# Mutations in an antibody Fv designed against DmpK

The target was DmpK, the auxiliary component of phenol 2-monooxygenase from Pseudomonas sp.

Target sequence: TVTNTPTPTFDQLTRYIRVRSEPEAKFVEFDFAIGHPELFVELVLPQDAFVKFCQHNRVVAMDEAMAKAVDDDMVKWRFGDVGRRLPKDPG

Starting Fv, with VH and VL each numbered sequentially: VH: QVQLVQSGAEVKKPGASVKVSCKGSGYSFISNLIHWVRQAPGQRLEWIGEILILLEITKYNQKFKGRVTLTVDISASTAYMELSSLRSEDTAVYYCARQLGNRPVDIWGQGTLVTVSS VL: DVVMTQSPLSLPVTPGEPASISCRSSQSLLDGRRINRLNWYLQKPGQSPQLLIYGASYRASGVPDRFSGSGSGTDFTLKISRVEAEDVGVYYCMQALFYPRTFGQGTKVEIK

Co-folded model of the target and the binder:
Amino acid sequence: TVTNTPTPTFDQLTRYIRVRSEPEAKFVEFDFAIGHPELFVELVLPQDAFVKFCQHNRVVAMDEAMAKAVDDDMVKWRFGDVGRRLPKDPG
Amino acid sequence: QVQLVQSGAEVKKPGASVKVSCKGSGYSFISNLIHWVRQAPGQRLEWIGEILILLEITKYNQKFKGRVTLTVDISASTAYMELSSLRSEDTAVYYCARQLGNRPVDIWGQGTLVTVSS
Amino acid sequence: DVVMTQSPLSLPVTPGEPASISCRSSQSLLDGRRINRLNWYLQKPGQSPQLLIYGASYRASGVPDRFSGSGSGTDFTLKISRVEAEDVGVYYCMQALFYPRTFGQGTKVEIK
Repeated sequence: TVTNTPTPTFDQLTRYIRVRSEPEAKFVEFDFAIGHPELFVELVLPQDAFVKFCQHNRVVAMDEAMAKAVDDDMVKWRFGDVGRRLPKDPG
Repeated sequence: QVQLVQSGAEVKKPGASVKVSCKGSGYSFISNLIHWVRQAPGQRLEWIGEILILLEITKYNQKFKGRVTLTVDISASTAYMELSSLRSEDTAVYYCARQLGNRPVDIWGQGTLVTVSS
Repeated sequence: DVVMTQSPLSLPVTPGEPASISCRSSQSLLDGRRINRLNWYLQKPGQSPQLLIYGASYRASGVPDRFSGSGSGTDFTLKISRVEAEDVGVYYCMQALFYPRTFGQGTKVEIK
């Protein structure tokens, strides 16, 4: 059968990160996902712990194209159609 | 089709422990948080805690701290909630529910009735 | 803990008439990405809760358009434009911004 192609195991899935905090922030705020960057969770770690987390998880930073695709997906699913629900003012 | 299937009803005496299982199917189990929520008779839904499956990171409602433990067996696609030192007020239906990444909690198990009586 | 307060707690309705349920949060539910972390669930008799509305105003997949959600910050409303018999059950709002996650008391909708 055509199923001879290996199915990726859990350990073979790419672990993505996207840092949201400023580069020298005391706490690193970041998105973390496995296999599907659009299905990220939001995490916060002190700088030292973040470095260890990234090494242990062998993370890959989202490139610009991937980050845009994730943002476009979030707009569609969080806000519905673009601009439909956003109020002009909070003042 | 995404489903969460929970273990069957339990009857326990005060002071005992109970462990409820929640088996996932039909989706990528590792990208989920599993939430545990209970509902005592005639009462509102009450959040117990959550586990981020891949990293096994837990958060607990402080009300249950010291009595609840959330675990997961990734190879079996099964999450567990263990509640110890049971009291009569722990009588409730216990639900597991999934949250896929940053999306809302959407899929709920069928519920597990835990009855604590002397 | 963030307190979620629903009104009314009991809502007898005539089929075909509109229904409106209020949910008030003790703290703003607007997150840093400008999303209101407020969900609505329906628990039909003998069933598990099912998601109706997320992000205050977005219908979950398969939910009829007679259900709509609105509000921001601390005040939220669920509306059913024309109640049908299958809509009976207990409606809960839930905040998903603060730990612990908390639910409203529930609003029991029933046919009179």

All structures and effects on binding were computed predictions, and none was measured in the laboratory.

## VH L54W, VH R103I and VL G55E

In the starting design, VH L54 lay against target F10, F32 and I34. VH R103 touched target L39 and W77 and formed a salt bridge with D73, while VL G55 had no stable contact. With the three mutations, predicted affinity worsened.

The binder shifted, and VH W54 exchanged target F32 for R15. VH I103 lost the bridge to D73, although VL E55 gained one to target R78. The bulky indole or the lost charge pair could have been responsible, but their effects were not separated.

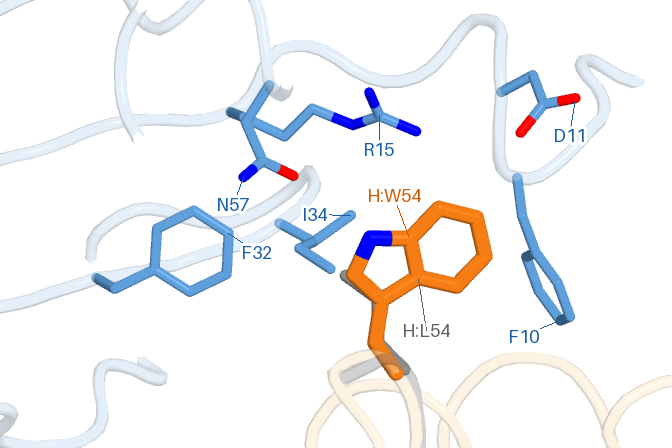
VH L54W, with the old side chain in gray, the new one in orange, and target residues including F10, R15, F32 and I34 in blue. Dashes in these pictures mark polar contacts in a single prediction; the text goes by what most predictions agree on, which may be fewer bonds.

## VL R37Q

VL R37 formed a salt bridge with target E42. The glutamine candidate was expected to bind about as avidly as the best design so far and was not kept. VL Q37 made no lasting contact. The bridge appeared dispensable, perhaps because VL R33 also paired with E42.

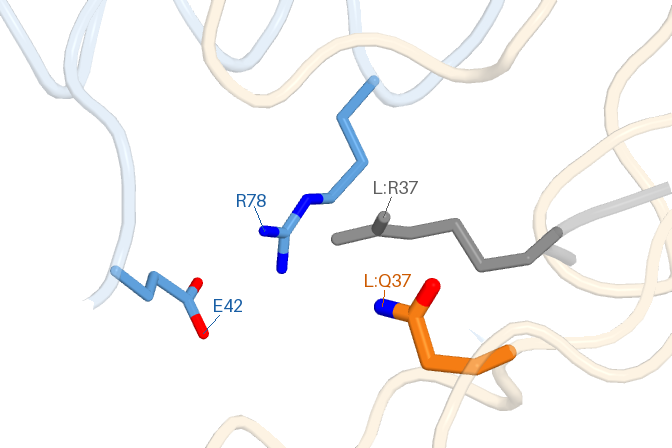
VL R37Q beside target E42 and R78.

## VH N102S, VL I35T and VL S57Q

VH N102 rested on target F40, with a hydrogen bond between their backbones. VL I35 touched target R78, and VL S57 had no steady partner. Together, the mutations lowered predicted affinity.

VH S102 preserved both interactions with F40 and VL Q57 remained unengaged, but VL T35 only grazed R78. Reduced packing there was one possible cause.

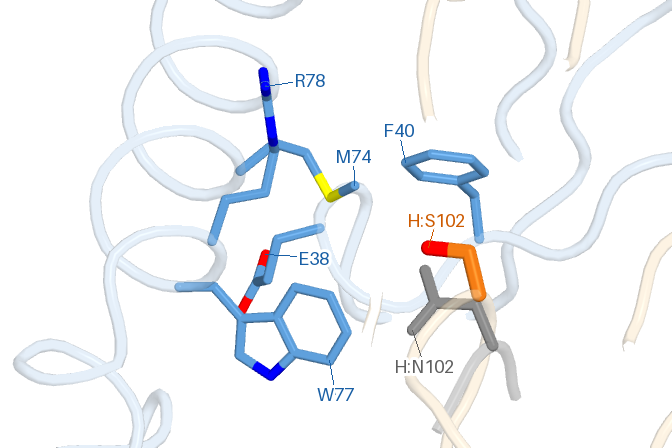
VH N102S with target E38, F40 and M74.

## VL Y58N

VL Y58, in CDR-L2, lay against target R78 and F79 and hydrogen-bonded to the R78 backbone. Asparagine at this position strengthened modelled binding and was carried forward.

In a shifted pose, VL N58 contacted target W77 and G80 and hydrogen-bonded to their backbones. VL I35 also reached W77, and VL R34 met R78. The short amide probably suited this exposed backbone and let the neighboring CDR-L1 settle against the target.

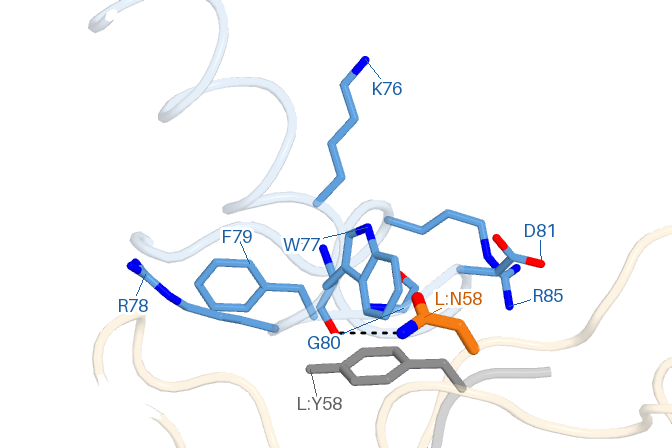
VL Y58N with target W77, R78, F79 and G80.

## VH N102F

VH N102 now hydrogen-bonded to the backbone of target E38 and F40 and touched F40 and M74. With phenylalanine, computed affinity for the target worsened.

The pose moved, and the ring contacted target F40, E42 and M74. The main-chain bond to F40 survived, but the side-chain hydrogen bonds were gone. Extra nonpolar surface apparently did not compensate for the amide.

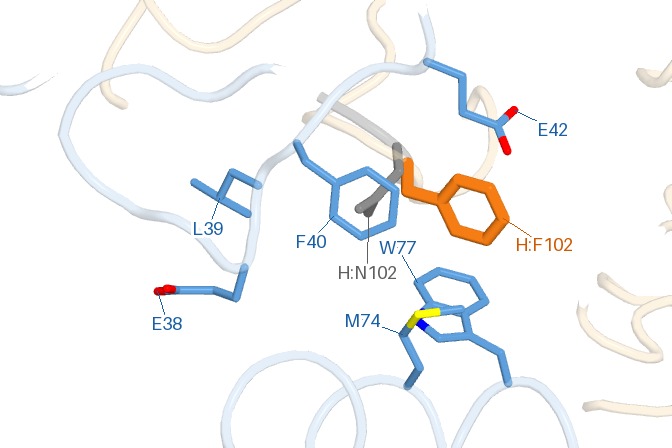
VH N102F with target E38, F40, E42 and M74.

## VH N102K, VL G55W and VL N58K

VH N102 bonded to the target backbone at E38 and F40, and VL N58 did so at W77 and G80. VL G55 only brushed W77. This candidate was predicted to bind far less avidly than the best design so far.

No reliable pose emerged, so its contacts could not be assessed. Removing both amides while adding bulk and positive charge near target K76 and R78 may have disrupted the fit.

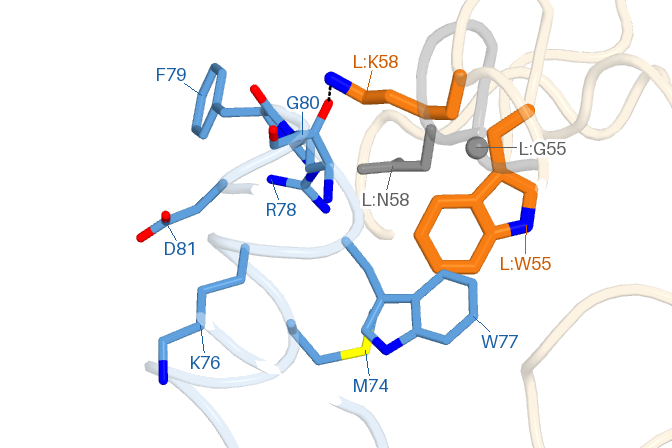
VL N58K and VL G55W with target K76, W77, R78 and G80.

## VH I30M

VH I30, in CDR-H1, touched target F10. Methionine left predicted affinity essentially unchanged and was not adopted. VH M30 met the same ring, suggesting that this contact did not depend on a particular side-chain shape.

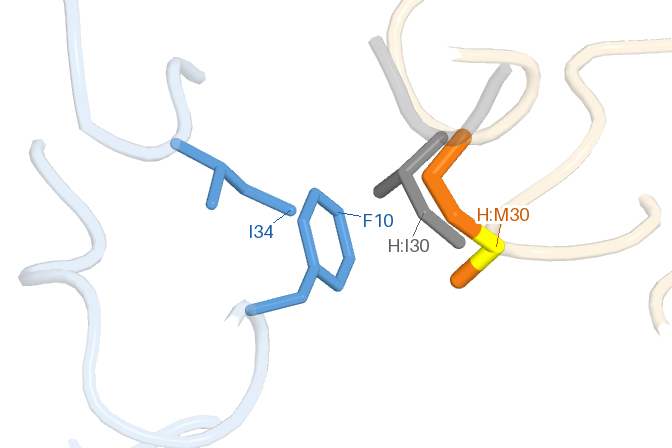
VH I30M beside target F10 and I34.

## VH L54P

VH L54, in CDR-H2, sat against target F10, F32 and I34. Proline slightly strengthened modelled binding, and this candidate became the best design so far.

VH P54 kept F10 and I34 but lost F32, while VH S31 gained a hydrogen bond to the I34 backbone. The compact ring may have stiffened the loop or made room for CDR-H1 to approach.

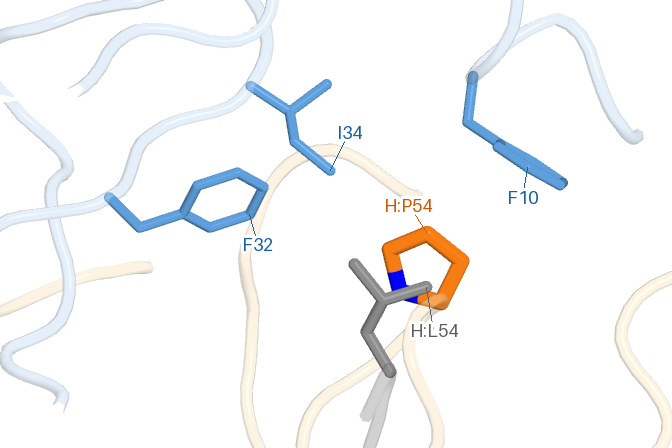
VH L54P with target F10, F32 and I34.

## VH S31N, VH V105I and VL R34G

VH S31 bonded to the backbone of target I34, VH V105 had no stable contact, and VL R34 lay against the similarly charged target R78. Predicted affinity was roughly maintained, and the mutations were not retained.

VH N31 kept the hydrogen bond and added packing against target I34 and L39. VH I105 stayed unengaged, and VL G34 scarcely reached R78. The gains and losses were presumably small or offsetting.

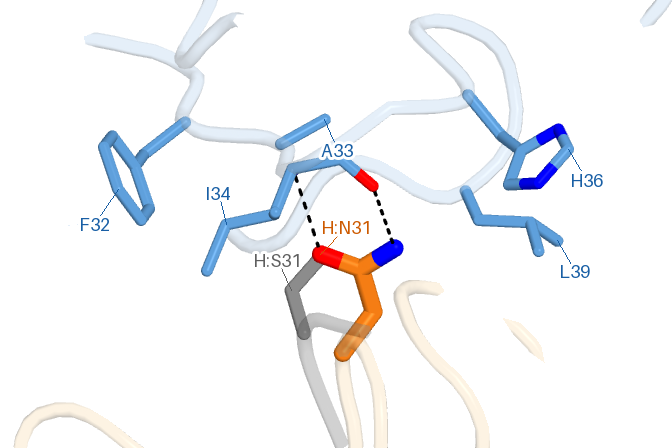
VH S31N with target I34, H36 and L39.

## VH S31N, VH L52F and VH E56S

VH S31 bonded to the target I34 backbone, VH L52 touched target V41 and L43, and VH E56 had no regular partner. The triple mutant was expected to bind more avidly than the best design so far, and all three mutations were carried forward.

VH F52 spanned the target strand residues F32 and V41, VH N31 again added contacts with I34 and L39, and VH S56 remained free. An aromatic ring on this hydrophobic patch was a plausible contributor, since VH S31N had brought no net gain in the preceding combination, but this candidate isolated none of the three.

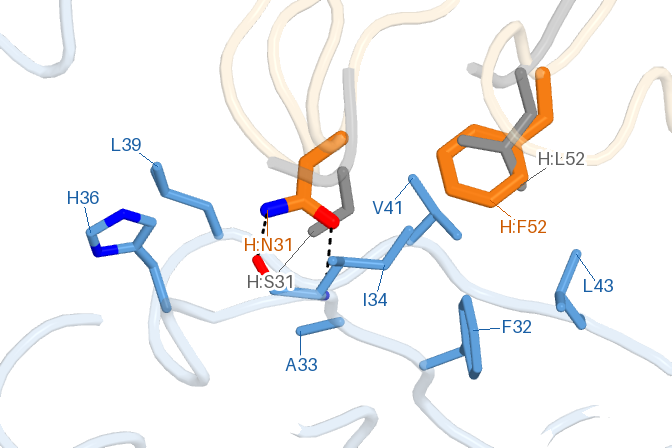
VH S31N and VH L52F with target F32, I34, L39 and V41.

## VH F29L, VH I30T and VL Y99R

VH I30 touched target F10 and I34, whereas VH F29 and VL Y99 made no consistent contact. The mutations had little effect on predicted affinity and were set aside.

Although the pose changed, VH T30 retained both partners, again suggesting a tolerant position. VH L29 reached target V2, and VL R99 found no steady partner.

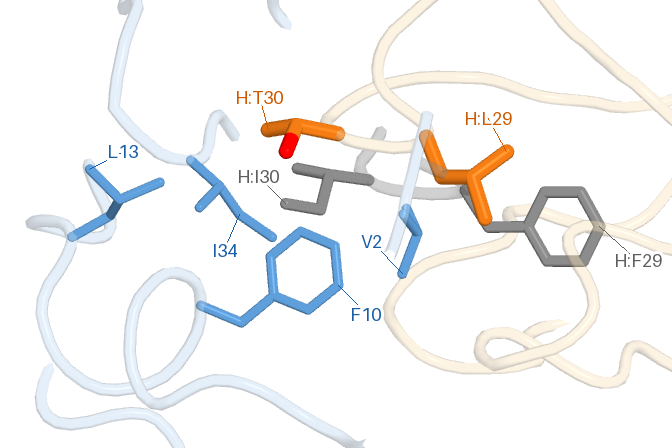
VH I30T and VH F29L with target V2, F10, L13 and I34.

## VL R37H

VL R37 still paired with target E42. Histidine left modelled binding about as it was, so arginine stayed. VL H37 lost the salt bridge and only skimmed target R78. As with glutamine, this implied that the charge pair added little.

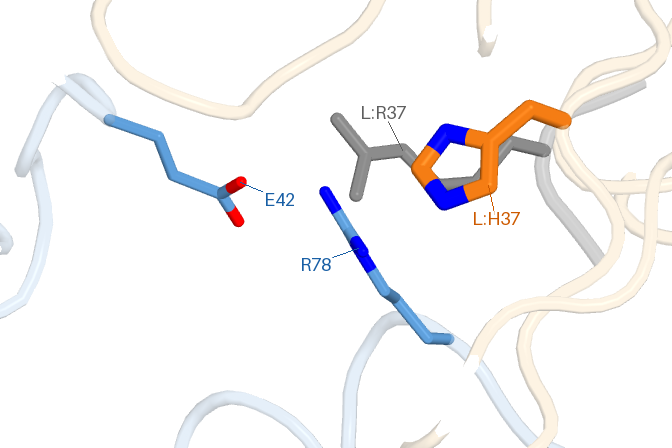
VL R37H beside target E42 and R78.

## VH N102W, VL R33F and VL Y54N

VH N102 engaged target E38, F40 and M74, and VL Y54 touched target W77. Among other contacts, VL R33 formed salt bridges with target D31, E42 and D71. Predicted affinity worsened greatly with these mutations.

In an altered pose, VH W102 made broad contact, including with target L39, F40 and W77, and VL N54 still met W77. VL F33 lost the salt bridges and only grazed target R20 and E42. Removing the cation from this acidic cluster probably mattered, although crowding by the new tryptophan could also have contributed.

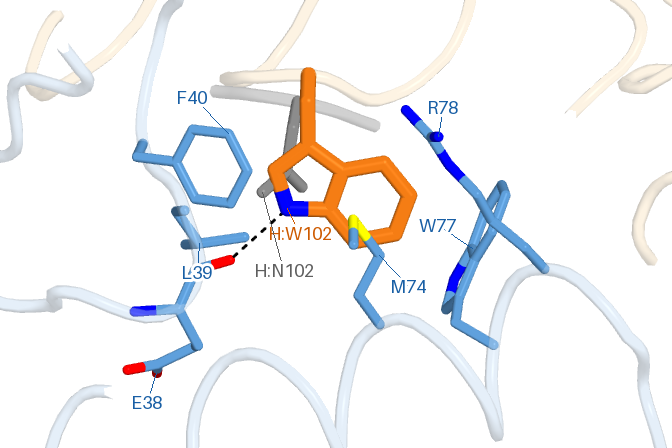
VH N102W with target L39, F40, M74, W77 and R78.

## VH L55Q

VH L55 nestled against target F32 and F53. With glutamine there, the binder was predicted to bind far less avidly than the best design so far.

VH Q55 touched both rings and added a hydrogen bond to target N57, but the pose shifted, separating VH N31 from target L39 and VH L33 from target V41. Placing a polar amide in this aromatic patch likely cost more in desolvation than the new bond returned.

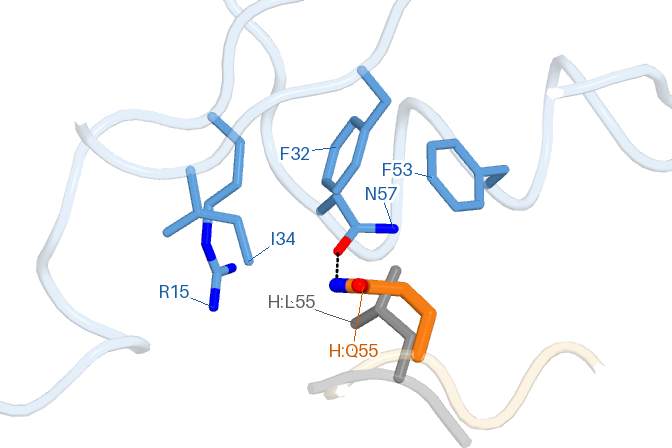
VH L55Q with target F32, F53 and N57.

## VH F52V

VH F52 covered target F32 and V41. Shortening it to valine lowered computed affinity. VH V52 reached only V41, and the binder moved. Leucine had also missed F32 from this position, supporting the inference that phenylalanine helped by spanning both residues.

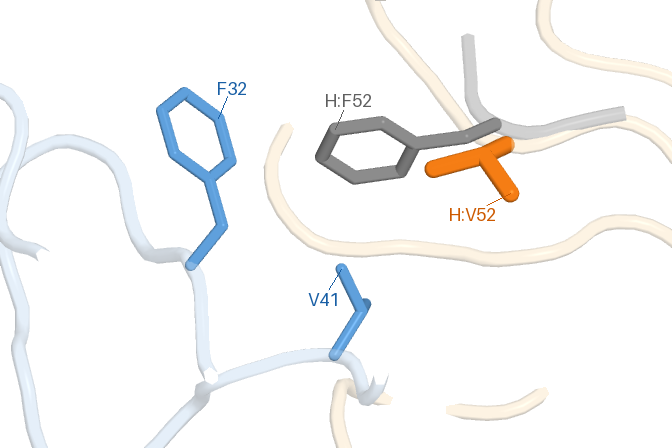
VH F52V beside target F32 and V41.

## VH V105I, VL G32D and VL R34G

Neither VH V105 nor VL G32 held a stable contact, while VL R34 leaned on target R78. The mutations left predicted binding much the same and were not carried forward.

VH I105 and VL D32 gained no steady partners, and VL G34 merely brushed target F79. Relief of charge repulsion may have balanced the lost packing.

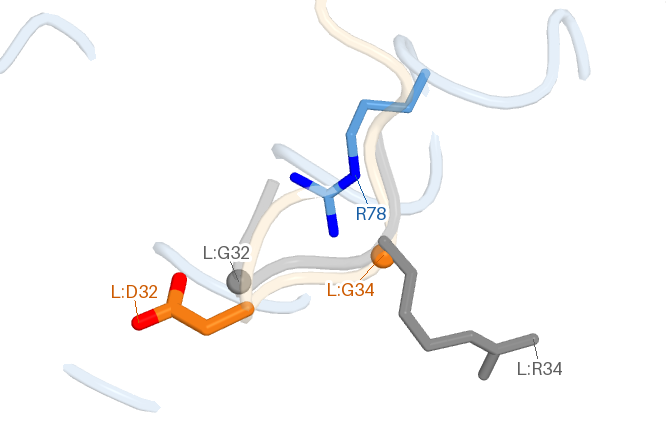
VL R34G and VL G32D with target R78.

## VL R34G

Here VL R34, which touched target R78, was mutated alone. Modelled affinity was approximately maintained, and the best design so far stood. VL G34 made no persistent contact, indicating that the arginine pairing had offered little net benefit.

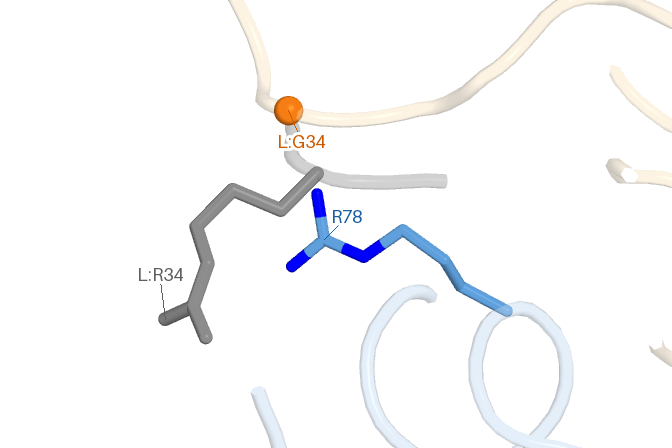
VL R34G beside target R78.

## VH P54V, VH S56D and VL R34G

VH P54 contacted target F10 and I34, VH S56 was unengaged, and VL R34 touched target R78. This candidate was expected to bind about as avidly as the best design so far and did not replace it.

VH V54 kept both contacts, VH D56 formed no stable ones, and VL G34 hardly reached R78. The tolerance of valine suggested that compactness at VH 54 mattered more than the rigidity of proline.

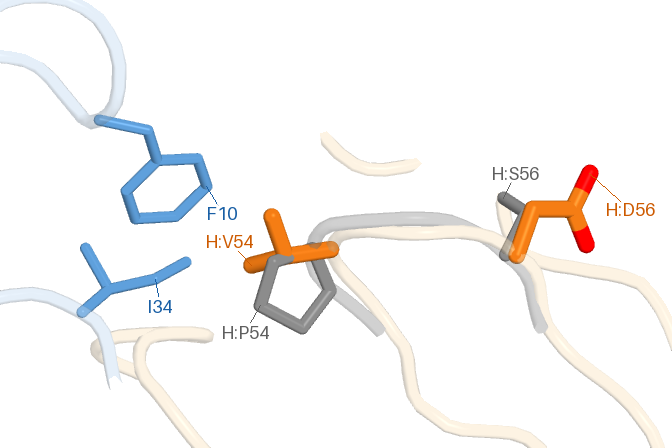
VH P54V and VH S56D with target F10 and I34.

## The design with VH S31N, L52F, L54P and E56S and VL Y58N

The best design overall carried these five mutations. Its predicted binding was far stronger than that of the starting Fv, and its interface was modelled with confidence.

Final sequence: VH: QVQLVQSGAEVKKPGASVKVSCKGSGYSFINNLIHWVRQAPGQRLEWIGEIFIPLSITKYNQKFKGRVTLTVDISASTAYMELSSLRSEDTAVYYCARQLGNRPVDIWGQGTLVTVSS VL: DVVMTQSPLSLPVTPGEPASISCRSSQSLLDGRRINRLNWYLQKPGQSPQLLIYGASNRASGVPDRFSGSGSGTDFTLKISRVEAEDVGVYYCMQALFYPRTFGQGTKVEIK

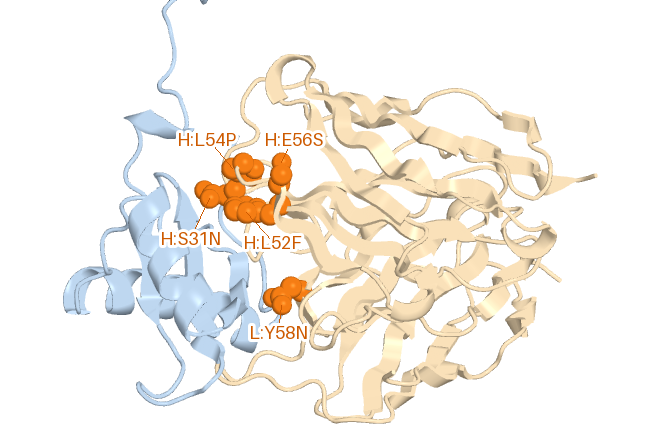
The whole final complex, with the target in pale blue, the binder in pale orange and the side chains that differ from the start as orange spheres.

The predictions favored a hydrophobic CDR-H2 against target F10, F32, I34, V41 and F53. This meant phenylalanine at VH 52, leucine at VH 55 and, by a slight margin, a compact residue at VH 54. They also favored short amides that could hydrogen-bond to the target backbone: VH N102 at the E38 to F40 loop and VL N58 near W77. VH N31 made a similar bond, and VL R33 and VH R103 paired with acidic target residues, but these three were only varied alongside other mutations.

VH 30, VL 34 and VL 37 tolerated the replacements tried. The clearest changes to avoid were a polar residue at VH 55, a small one at VH 52 and an aromatic ring at VH 102, where every candidate that replaced asparagine had lower predicted affinity.